# Side-chain substitutions in a minibinder against a Flavobacteriaceae dehydrogenase

The target was a dehydrogenase from Flavobacteriaceae. Its site combined several strands with a neighbouring loop and helical segments, and it was approached by the first two helices of an 88-residue minibinder.

Target sequence: MKTQFLTITLLFLSLSLSAQSEEEEIKQTLQNYIDGSSYNNQELIQSAFYKGADLFLSKKDQELWVLSPEEYANLFKNREQGKFNGRVGKILNVDYANNIASAKAEILIPKQNLKFIDIFLLKKLDGKWKIISKAATLITE

Starting binder sequence: SLQRRIDPLGDEFFEFAKEFDKLTDPDDEEDNRLQDQFGELYTDFLELRKRALASDSEEEDAEIDRQLREVAARLRDLRRRFQEHKAQ

Backbone model:
Amino acid sequence: MKTQFLTITLLFLSLSLSAQSEEEEIKQTLQNYIDGSSYNNQELIQSAFYKGADLFLSKKDQELWVLSPEEYANLFKNREQGKFNGRVGKILNVDYANNIASAKAEILIPKQNLKFIDIFLLKKLDGKWKIISKAATLITE
Amino acid sequence: SLQRRIDPLGDEFFEFAKEFDKLTDPDDEEDNRLQDQFGELYTDFLELRKRALASDSEEEDAEIDRQLREVAARLRDLRRRFQEHKAQ
Repeated sequence: MKTQFLTITLLFLSLSLSAQSEEEEIKQTLQNYIDGSSYNNQELIQSAFYKGADLFLSKKDQELWVLSPEEYANLFKNREQGKFNGRVGKILNVDYANNIASAKAEILIPKQNLKFIDIFLLKKLDGKWKIISKAATLITE
Repeated sequence: SLQRRIDPLGDEFFEFAKEFDKLTDPDDEEDNRLQDQFGELYTDFLELRKRALASDSEEEDAEIDRQLREVAARLRDLRRRFQEHKAQ
């Protein structure tokens, strides 16, 4: 009985596990970015990105501020690595087709009353999902 | 499975963070104290999630599940205290 169920279940599970594995891998890449940015972990942040990725951000007096993953991670260099810095993130959705994906996350910094929406593009490169582009917008109100 | 507990608890943390974002007064010392307690508890949750990803035994899973339930209870208590503070 267990062997018969395993055989039939493996046929259906192998198809489901392949699709589930891709979405779970994408979520893990996004979670590495979120956790890295929450704990000032420069290496973990950079691990989520393709090295040549661009982050399209904004700051006061500059509507479009473009950083590499390394430049973005350097924003955390003067903070204690491994200490929670108040950033909390949630993956809102993931969509993928073959070896490309898009995702959206909400980022909150409650002590500063700041809320961001991040939109991501990802590609599977050398068997690993990497963020190839991120755009962020500050939500005011 | 542990994911069935982890995912809803992560949502609870995020919903509470929204309440902080909406209702926090940065000059209110009690608000700041409660946010620090949130950060400590959130760190405990993320460590449990990390352990769950690495777990390879039912005994470790059961212990993680027990600690996730404790974290959930502490989170709901913290959220209740924040809501009571803002209502007064």

All structures and outcomes here were computed rather than measured, with each effect resting on how a structure prediction model rated the interface.

In the starting design, binder helix 1 lay across target residues Val88 to Lys90, Glu106 and Leu108, and extended to Pro110, Asn113 and Leu114. Helix 2 ran from the target's Lys111 past Phe84 to Tyr39 and Asp35. Each variant was made from the current lead, the best design up to that point, and compared with it.

## The strand surface and the adjoining loop

Phe14→His, in binder helix 1, was less likely to bind than the starting design, by the model. The phenylalanine had rested on target strand residues Val88, Gly89, Lys90, Glu106 and Leu108, whereas the histidine variant could not be placed reliably. Histidine kept a flat ring, but a smaller and more polar one that probably suited this surface less well.

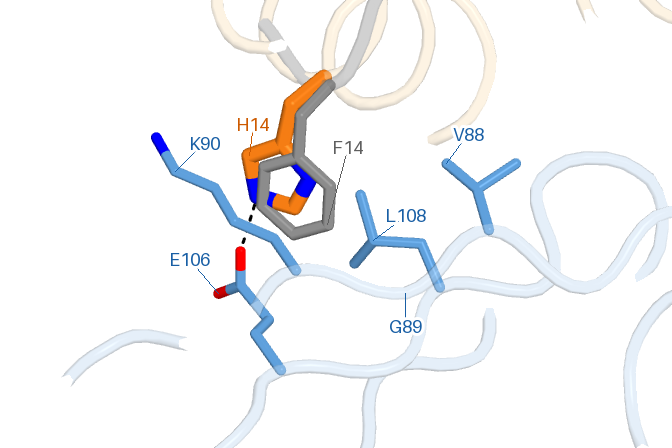
Binder Phe14→His, with the old side chain in gray, the new one in orange, and target Val88, Gly89, Lys90, Glu106 and Leu108 in blue. In every panel, a dashed line is a polar contact in that particular model; the text follows the consensus of the predictions, so the two can differ.

Gln35→Phe, in helix 2, made binding far more likely in the model. The glutamine had leaned only on target Lys111, while the ring also reached Pro110 and the loop residues Phe84 and Gly86. Elsewhere, binder Lys18 met target Leu108, and binder Asp21 gained a backbone hydrogen bond to target Asn113. The ring seemed to fill a largely nonpolar space between the loop and the proline. This variant became the current lead.

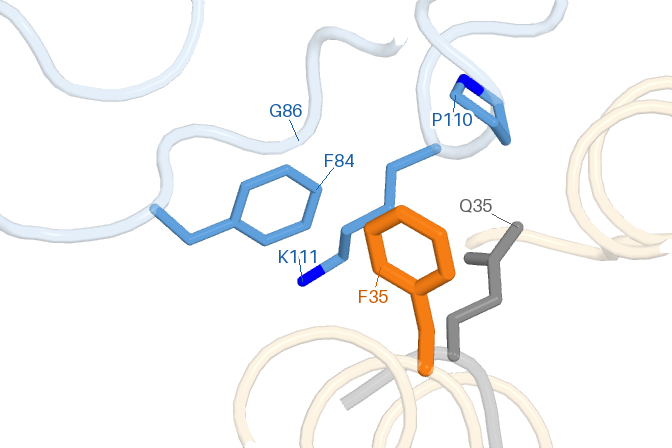
Binder Gln35→Phe beside target Phe84, Gly86, Pro110 and Lys111.

With Phe14→Glu, the binder was predicted to be far less likely to bind than the new lead. No dependable arrangement replaced the one in which the ring had covered the target's strands. Glutamate removed nonpolar surface and would have brought a negative charge near target Glu106, costs that the nearby Lys90 apparently could not offset.

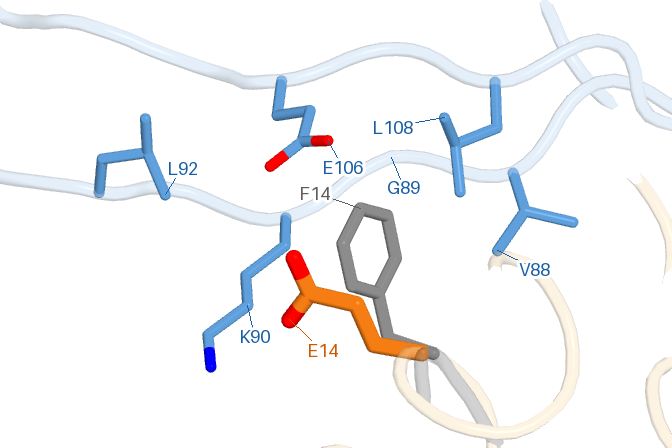
Binder Phe14→Glu, laid onto the earlier design's pose, with target Val88, Gly89, Lys90, Leu92, Glu106 and Leu108.

The model rated Phe35→Thr far less likely to bind. Threonine kept none of the ring's contacts with target Phe84, Gly86, Pro110 and Lys111, and the binder shifted. Its Asp21 now met target Gly86 and Lys111 and its Thr24 formed a backbone hydrogen bond to Lys111, while its Phe14 lost target Glu106 and its Phe20 lost target Pro110. The short, branched side chain probably could not span the space that the ring had filled.

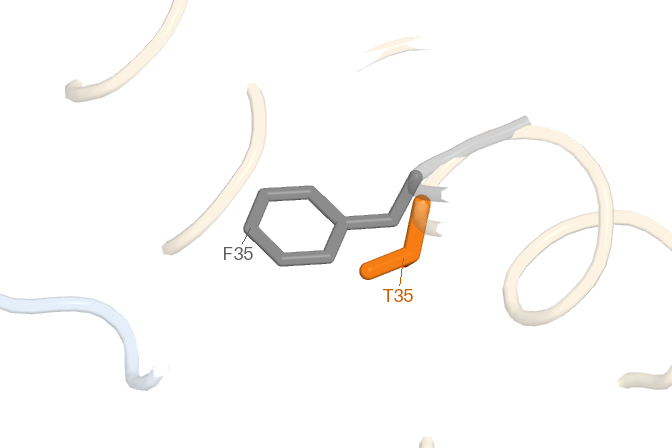
Binder Phe35→Thr, with the old binder laid onto the new pose and no target residue near enough to draw.

Phe35→Glu also left the design far less likely to bind, by the model, and its position on the target became uncertain. A carboxylate could in principle have paired with target Lys111, but that prospect appeared to be a poor exchange for a ring lying against Phe84 and Pro110.

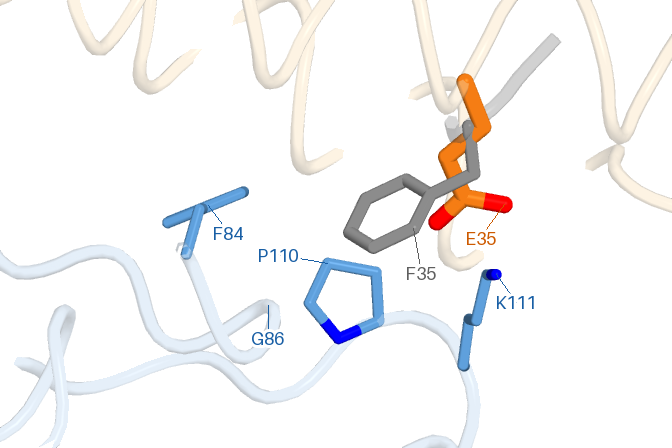
Binder Phe35→Glu with target Phe84, Gly86, Pro110 and Lys111.

Ala17→Leu, in helix 1, sharply lowered the predicted likelihood of binding. Alanine had touched target Val88, and leucine reached Leu108 and Pro110 as well. However, binder Asp21 lost its hold on target Asn113, and binder Phe38 came away from target Val88. The added bulk may have wedged the surfaces apart, gaining local contact at the expense of its neighbours.

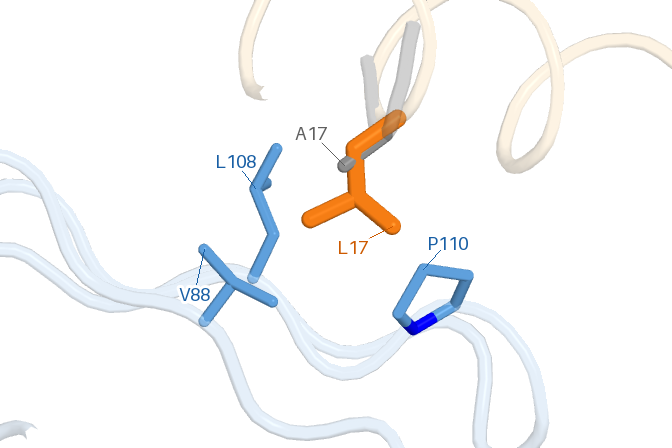
Binder Ala17→Leu near target Val88, Leu108 and Pro110.

Phe14→Leu came out far less likely to bind in the prediction. The model no longer settled on a placement for the binder, whose ring had stretched from target Val88 across to Glu106. Since leucine is also hydrophobic, the result suggested that shape mattered too. Target Gly89 has no side chain and may have offered a flat seat for a broad ring.

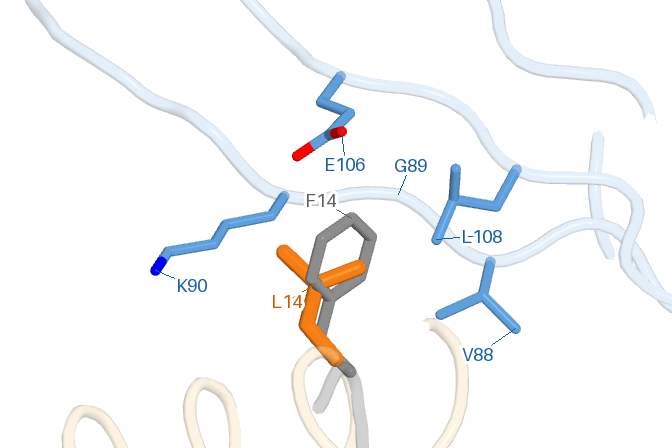
Binder Phe14→Leu with target Val88, Gly89, Lys90, Glu106 and Leu108.

## The middle of the interface and its flanking lysines

For Gly39→Tyr, in binder helix 2, the model found binding far less likely. The glycine had only grazed the target's Tyr39 and Phe84, and the variant yielded no trustworthy complex. The helix probably passed too close to the target here to accommodate a large ring.

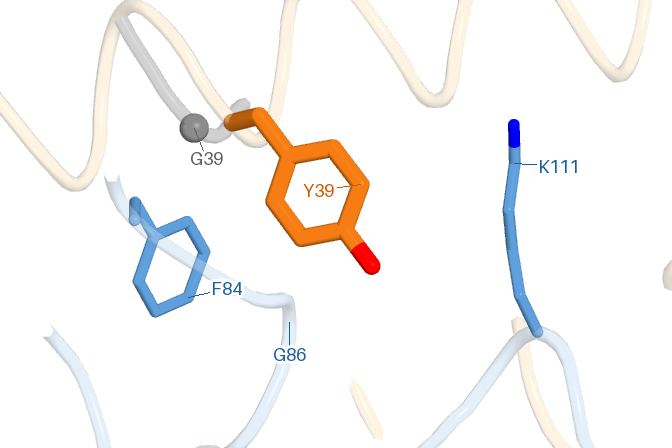
Binder Gly39→Tyr with target Phe84, Gly86 and Lys111.

Asp11→Val, in helix 1, was less likely to bind, by the model. Aspartate had formed a salt bridge with target Lys90, which valine merely brushed. A backbone hydrogen bond between binder Thr43 and target Tyr39 also disappeared. Loss of the charge pair was the simplest explanation.

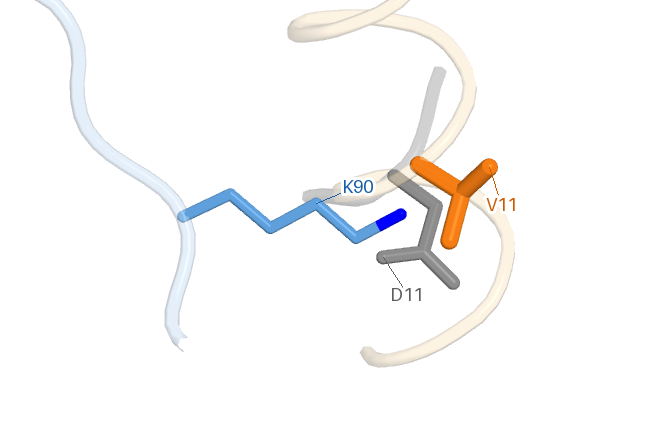
Binder Asp11→Val beside target Lys90.

Asn32→Ser, in helix 2, left the modelled likelihood of binding about the same. Both side chains made only glancing contact with target Lys111, so there seemed little to gain or lose. The current lead kept asparagine.

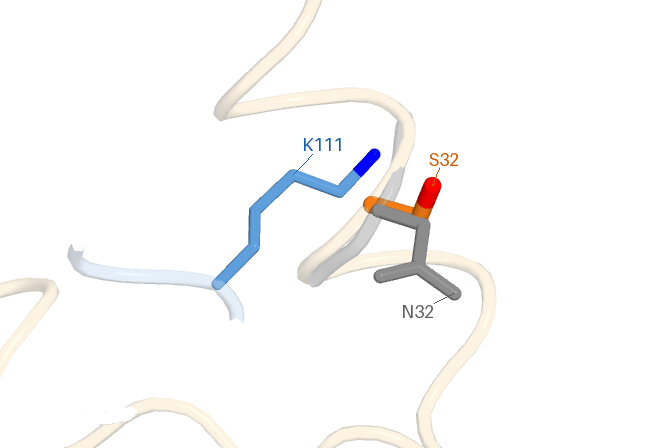
Binder Asn32→Ser beside target Lys111.

Phe14→Gln made the binder far less likely to bind, according to the model, and no reliable fit against the target's strands emerged. Glutamine is uncharged, so charge alone was unlikely to explain the earlier glutamate result. What every replacement at this position had in common was the loss of a large, nonpolar aromatic face.

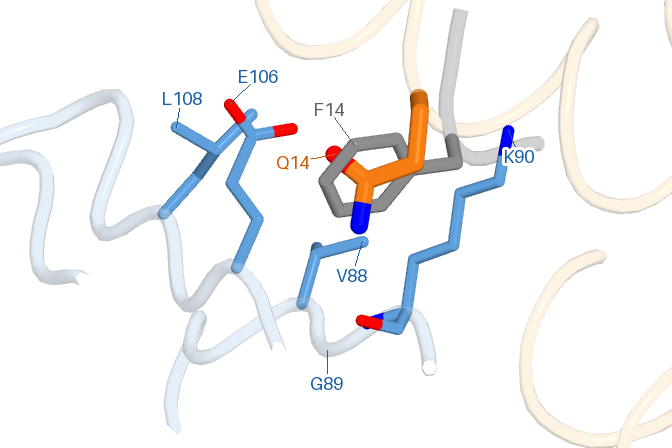
Binder Phe14→Gln with target Val88, Gly89, Lys90, Glu106 and Leu108.

After Ala17→Asn, binding was computed to be far less likely. The alanine's methyl group had sat against target Val88, while the asparagine variant could not be positioned with confidence. Taken with the leucine result, this pointed to a tight space, where a polar amide may also have lacked hydrogen-bond partners.

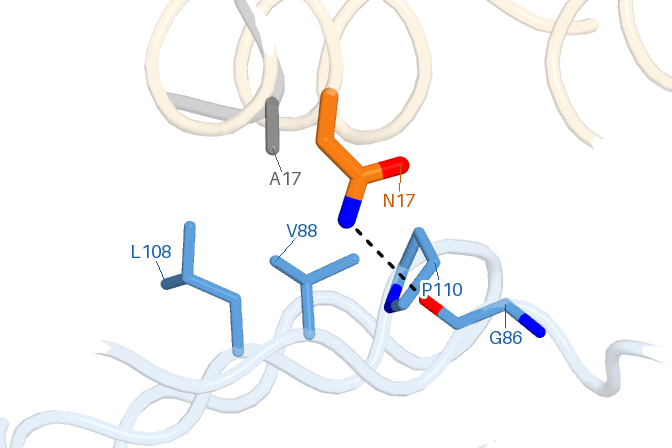
Binder Ala17→Asn near target Gly86, Val88, Leu108 and Pro110.

Phe38→Val, in helix 2, gave a variant that the model judged far less likely to bind. The ring had bridged target Phe84 and Val88, and valine kept no lasting contact with either. Binder Ala17 also lost target Val88, although binder Asp36 gained a salt bridge to target Lys111. The smaller side chain probably left a gap in the hydrophobic centre that the charge pair could not make up for.

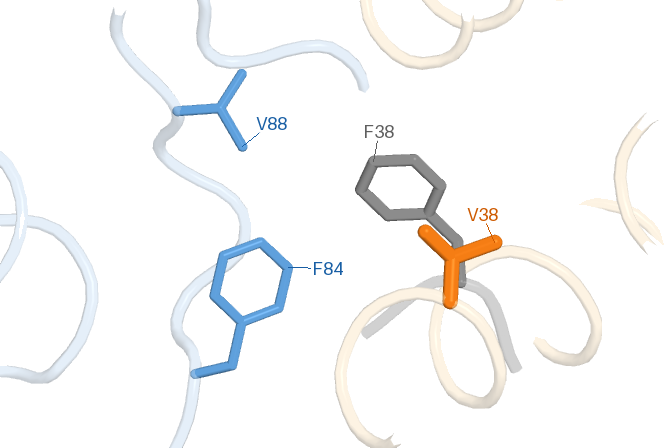
Binder Phe38→Val with target Phe84 and Val88.

By the model, Phe35→Asn was far less likely to bind. The ring's fit between the target's loop and Pro110 gave way to an uncertain complex. Asparagine thus joined glutamine, threonine and glutamate in ranking well below phenylalanine here. All are both smaller and more polar, so the two properties could not be separated.

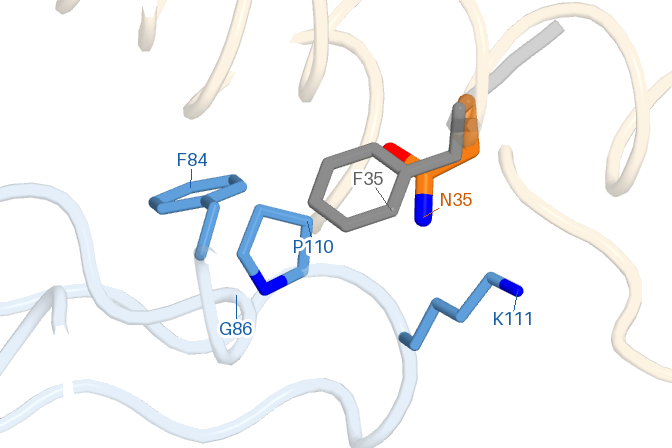
Binder Phe35→Asn with target Phe84, Gly86, Pro110 and Lys111.

## The strand around target Leu114

Asp21→Leu, in helix 1, was more likely to bind, by the model. Aspartate had touched target Pro110 and Asn113 and made hydrogen bonds involving backbone atoms with Asn113 and Leu114. Leucine gave up those bonds but lay along Pro110, Asn113, Leu114 and Lys115. Broader nonpolar contact, without the cost of partly burying a charge, plausibly outweighed the loss. The variant, carrying Leu21 and Phe35, became the current lead.

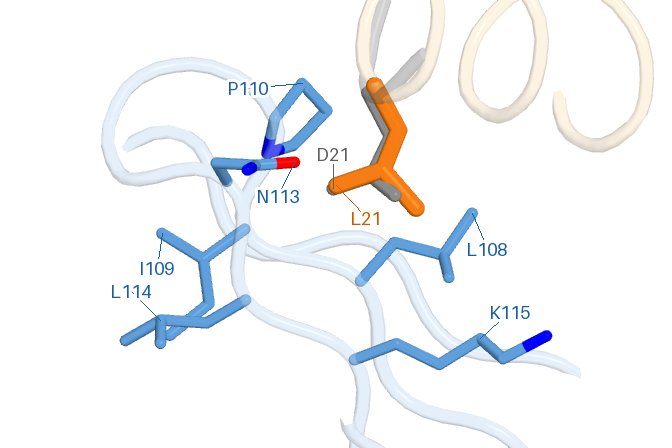
Binder Asp21→Leu with target Leu108, Ile109, Pro110, Asn113, Leu114 and Lys115.

## Along binder helix 2

Leu53→Ala was about as likely to bind as the current lead in the prediction. Leucine had skimmed target Gln28, and alanine made no consistent contact. This edge of the interface appeared to contribute little, and leucine was retained.

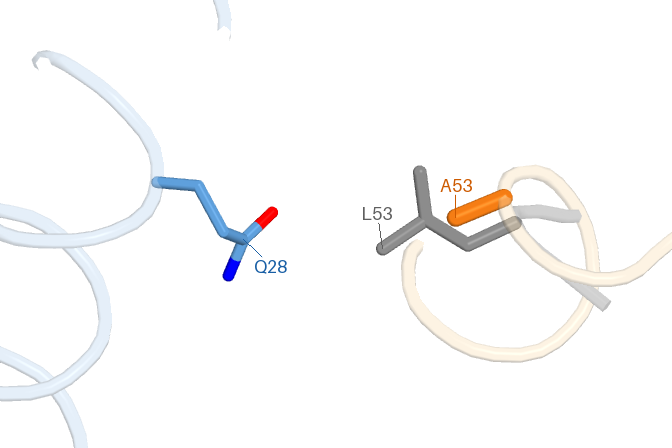
Binder Leu53→Ala near target Gln28.

Leu46→Phe raised the modelled likelihood of binding. Leucine had rested on target Tyr39, and phenylalanine kept that contact while extending to target Asp35. Binder Tyr42 also gained a backbone hydrogen bond to target Tyr39. The larger ring probably covered this helical patch more fully and gave the tyrosine an aromatic partner. Phe46 was carried forward with Leu21 and Phe35.

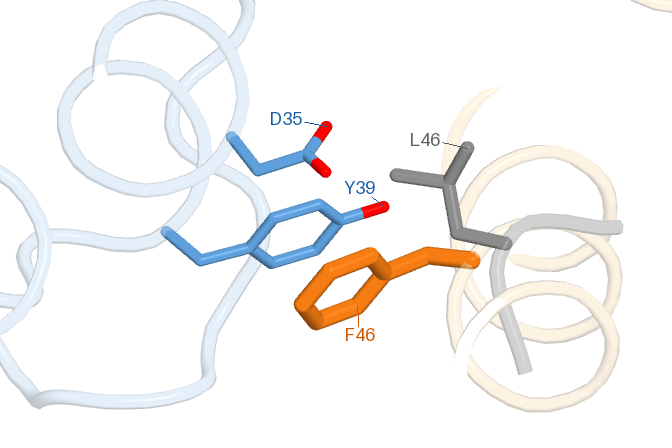
Binder Leu46→Phe beside target Asp35 and Tyr39.

With Asn32→Gly, the model saw essentially no change in the likelihood of binding. The faint contact with target Lys111 vanished, which supported the impression from serine that this side chain did little at the interface. The substitution was not kept.

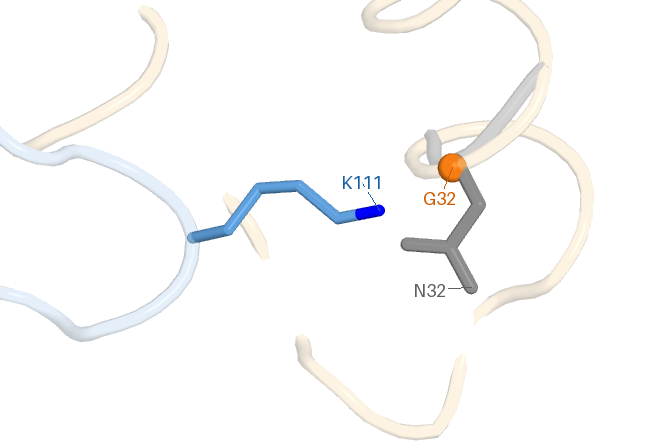
Binder Asn32→Gly near target Lys111.

Gly39→Ala left the binder roughly as likely to bind as before, by the model. The new methyl group settled against target Phe84, which glycine had scarcely reached. Meanwhile, binder Leu21 gained target Leu108 but lost Asn113 and Leu114. There seemed to be room for a methyl group, though not for the tyrosine tried earlier. The current lead kept glycine.

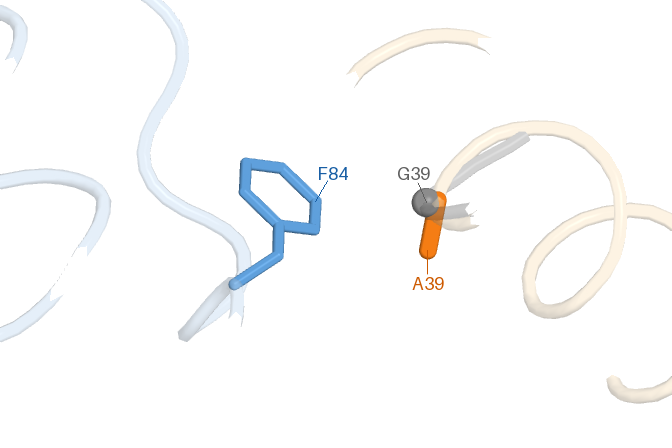
Binder Gly39→Ala beside target Phe84.

## The whole interface

The best design overall was Asp21→Leu + Gln35→Phe + Leu46→Phe. By the model, it was far more likely to bind than the starting design, and its interface was predicted with confidence.

Final binder sequence: SLQRRIDPLGDEFFEFAKEFLKLTDPDDEEDNRLFDQFGELYTDFFELRKRALASDSEEEDAEIDRQLREVAARLRDLRRRFQEHKAQ

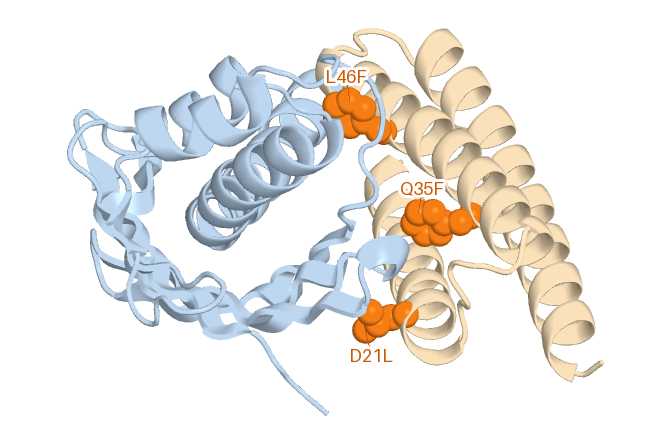
The final complex, with the target in pale blue, the binder in pale orange and the side chains that differ from the start as orange spheres.

The predictions favored a binder with an aromatic centre: Phe14 on the target's strands around Gly89, Phe35 between the target's loop and Pro110, and Phe38 across target Phe84 and Val88. Around that centre, they preferred leucine to aspartate at binder position 21, phenylalanine to leucine at position 46 against target Tyr39, and aspartate to valine at position 11 opposite target Lys90. Binder Tyr42 and Thr43 also contacted target Tyr39, and binder Arg49 paired with target Asp35, but these were never varied.

The model favored small side chains at close approaches, with alanine at binder position 17 and glycine or alanine at 39, and it was indifferent to the substitutions tried at 32 and 53. The changes to avoid, on these predictions, were adding bulky residues at 17 or 39, removing the charge partner of target Lys90, and trading any central phenylalanine for a smaller or more polar side chain.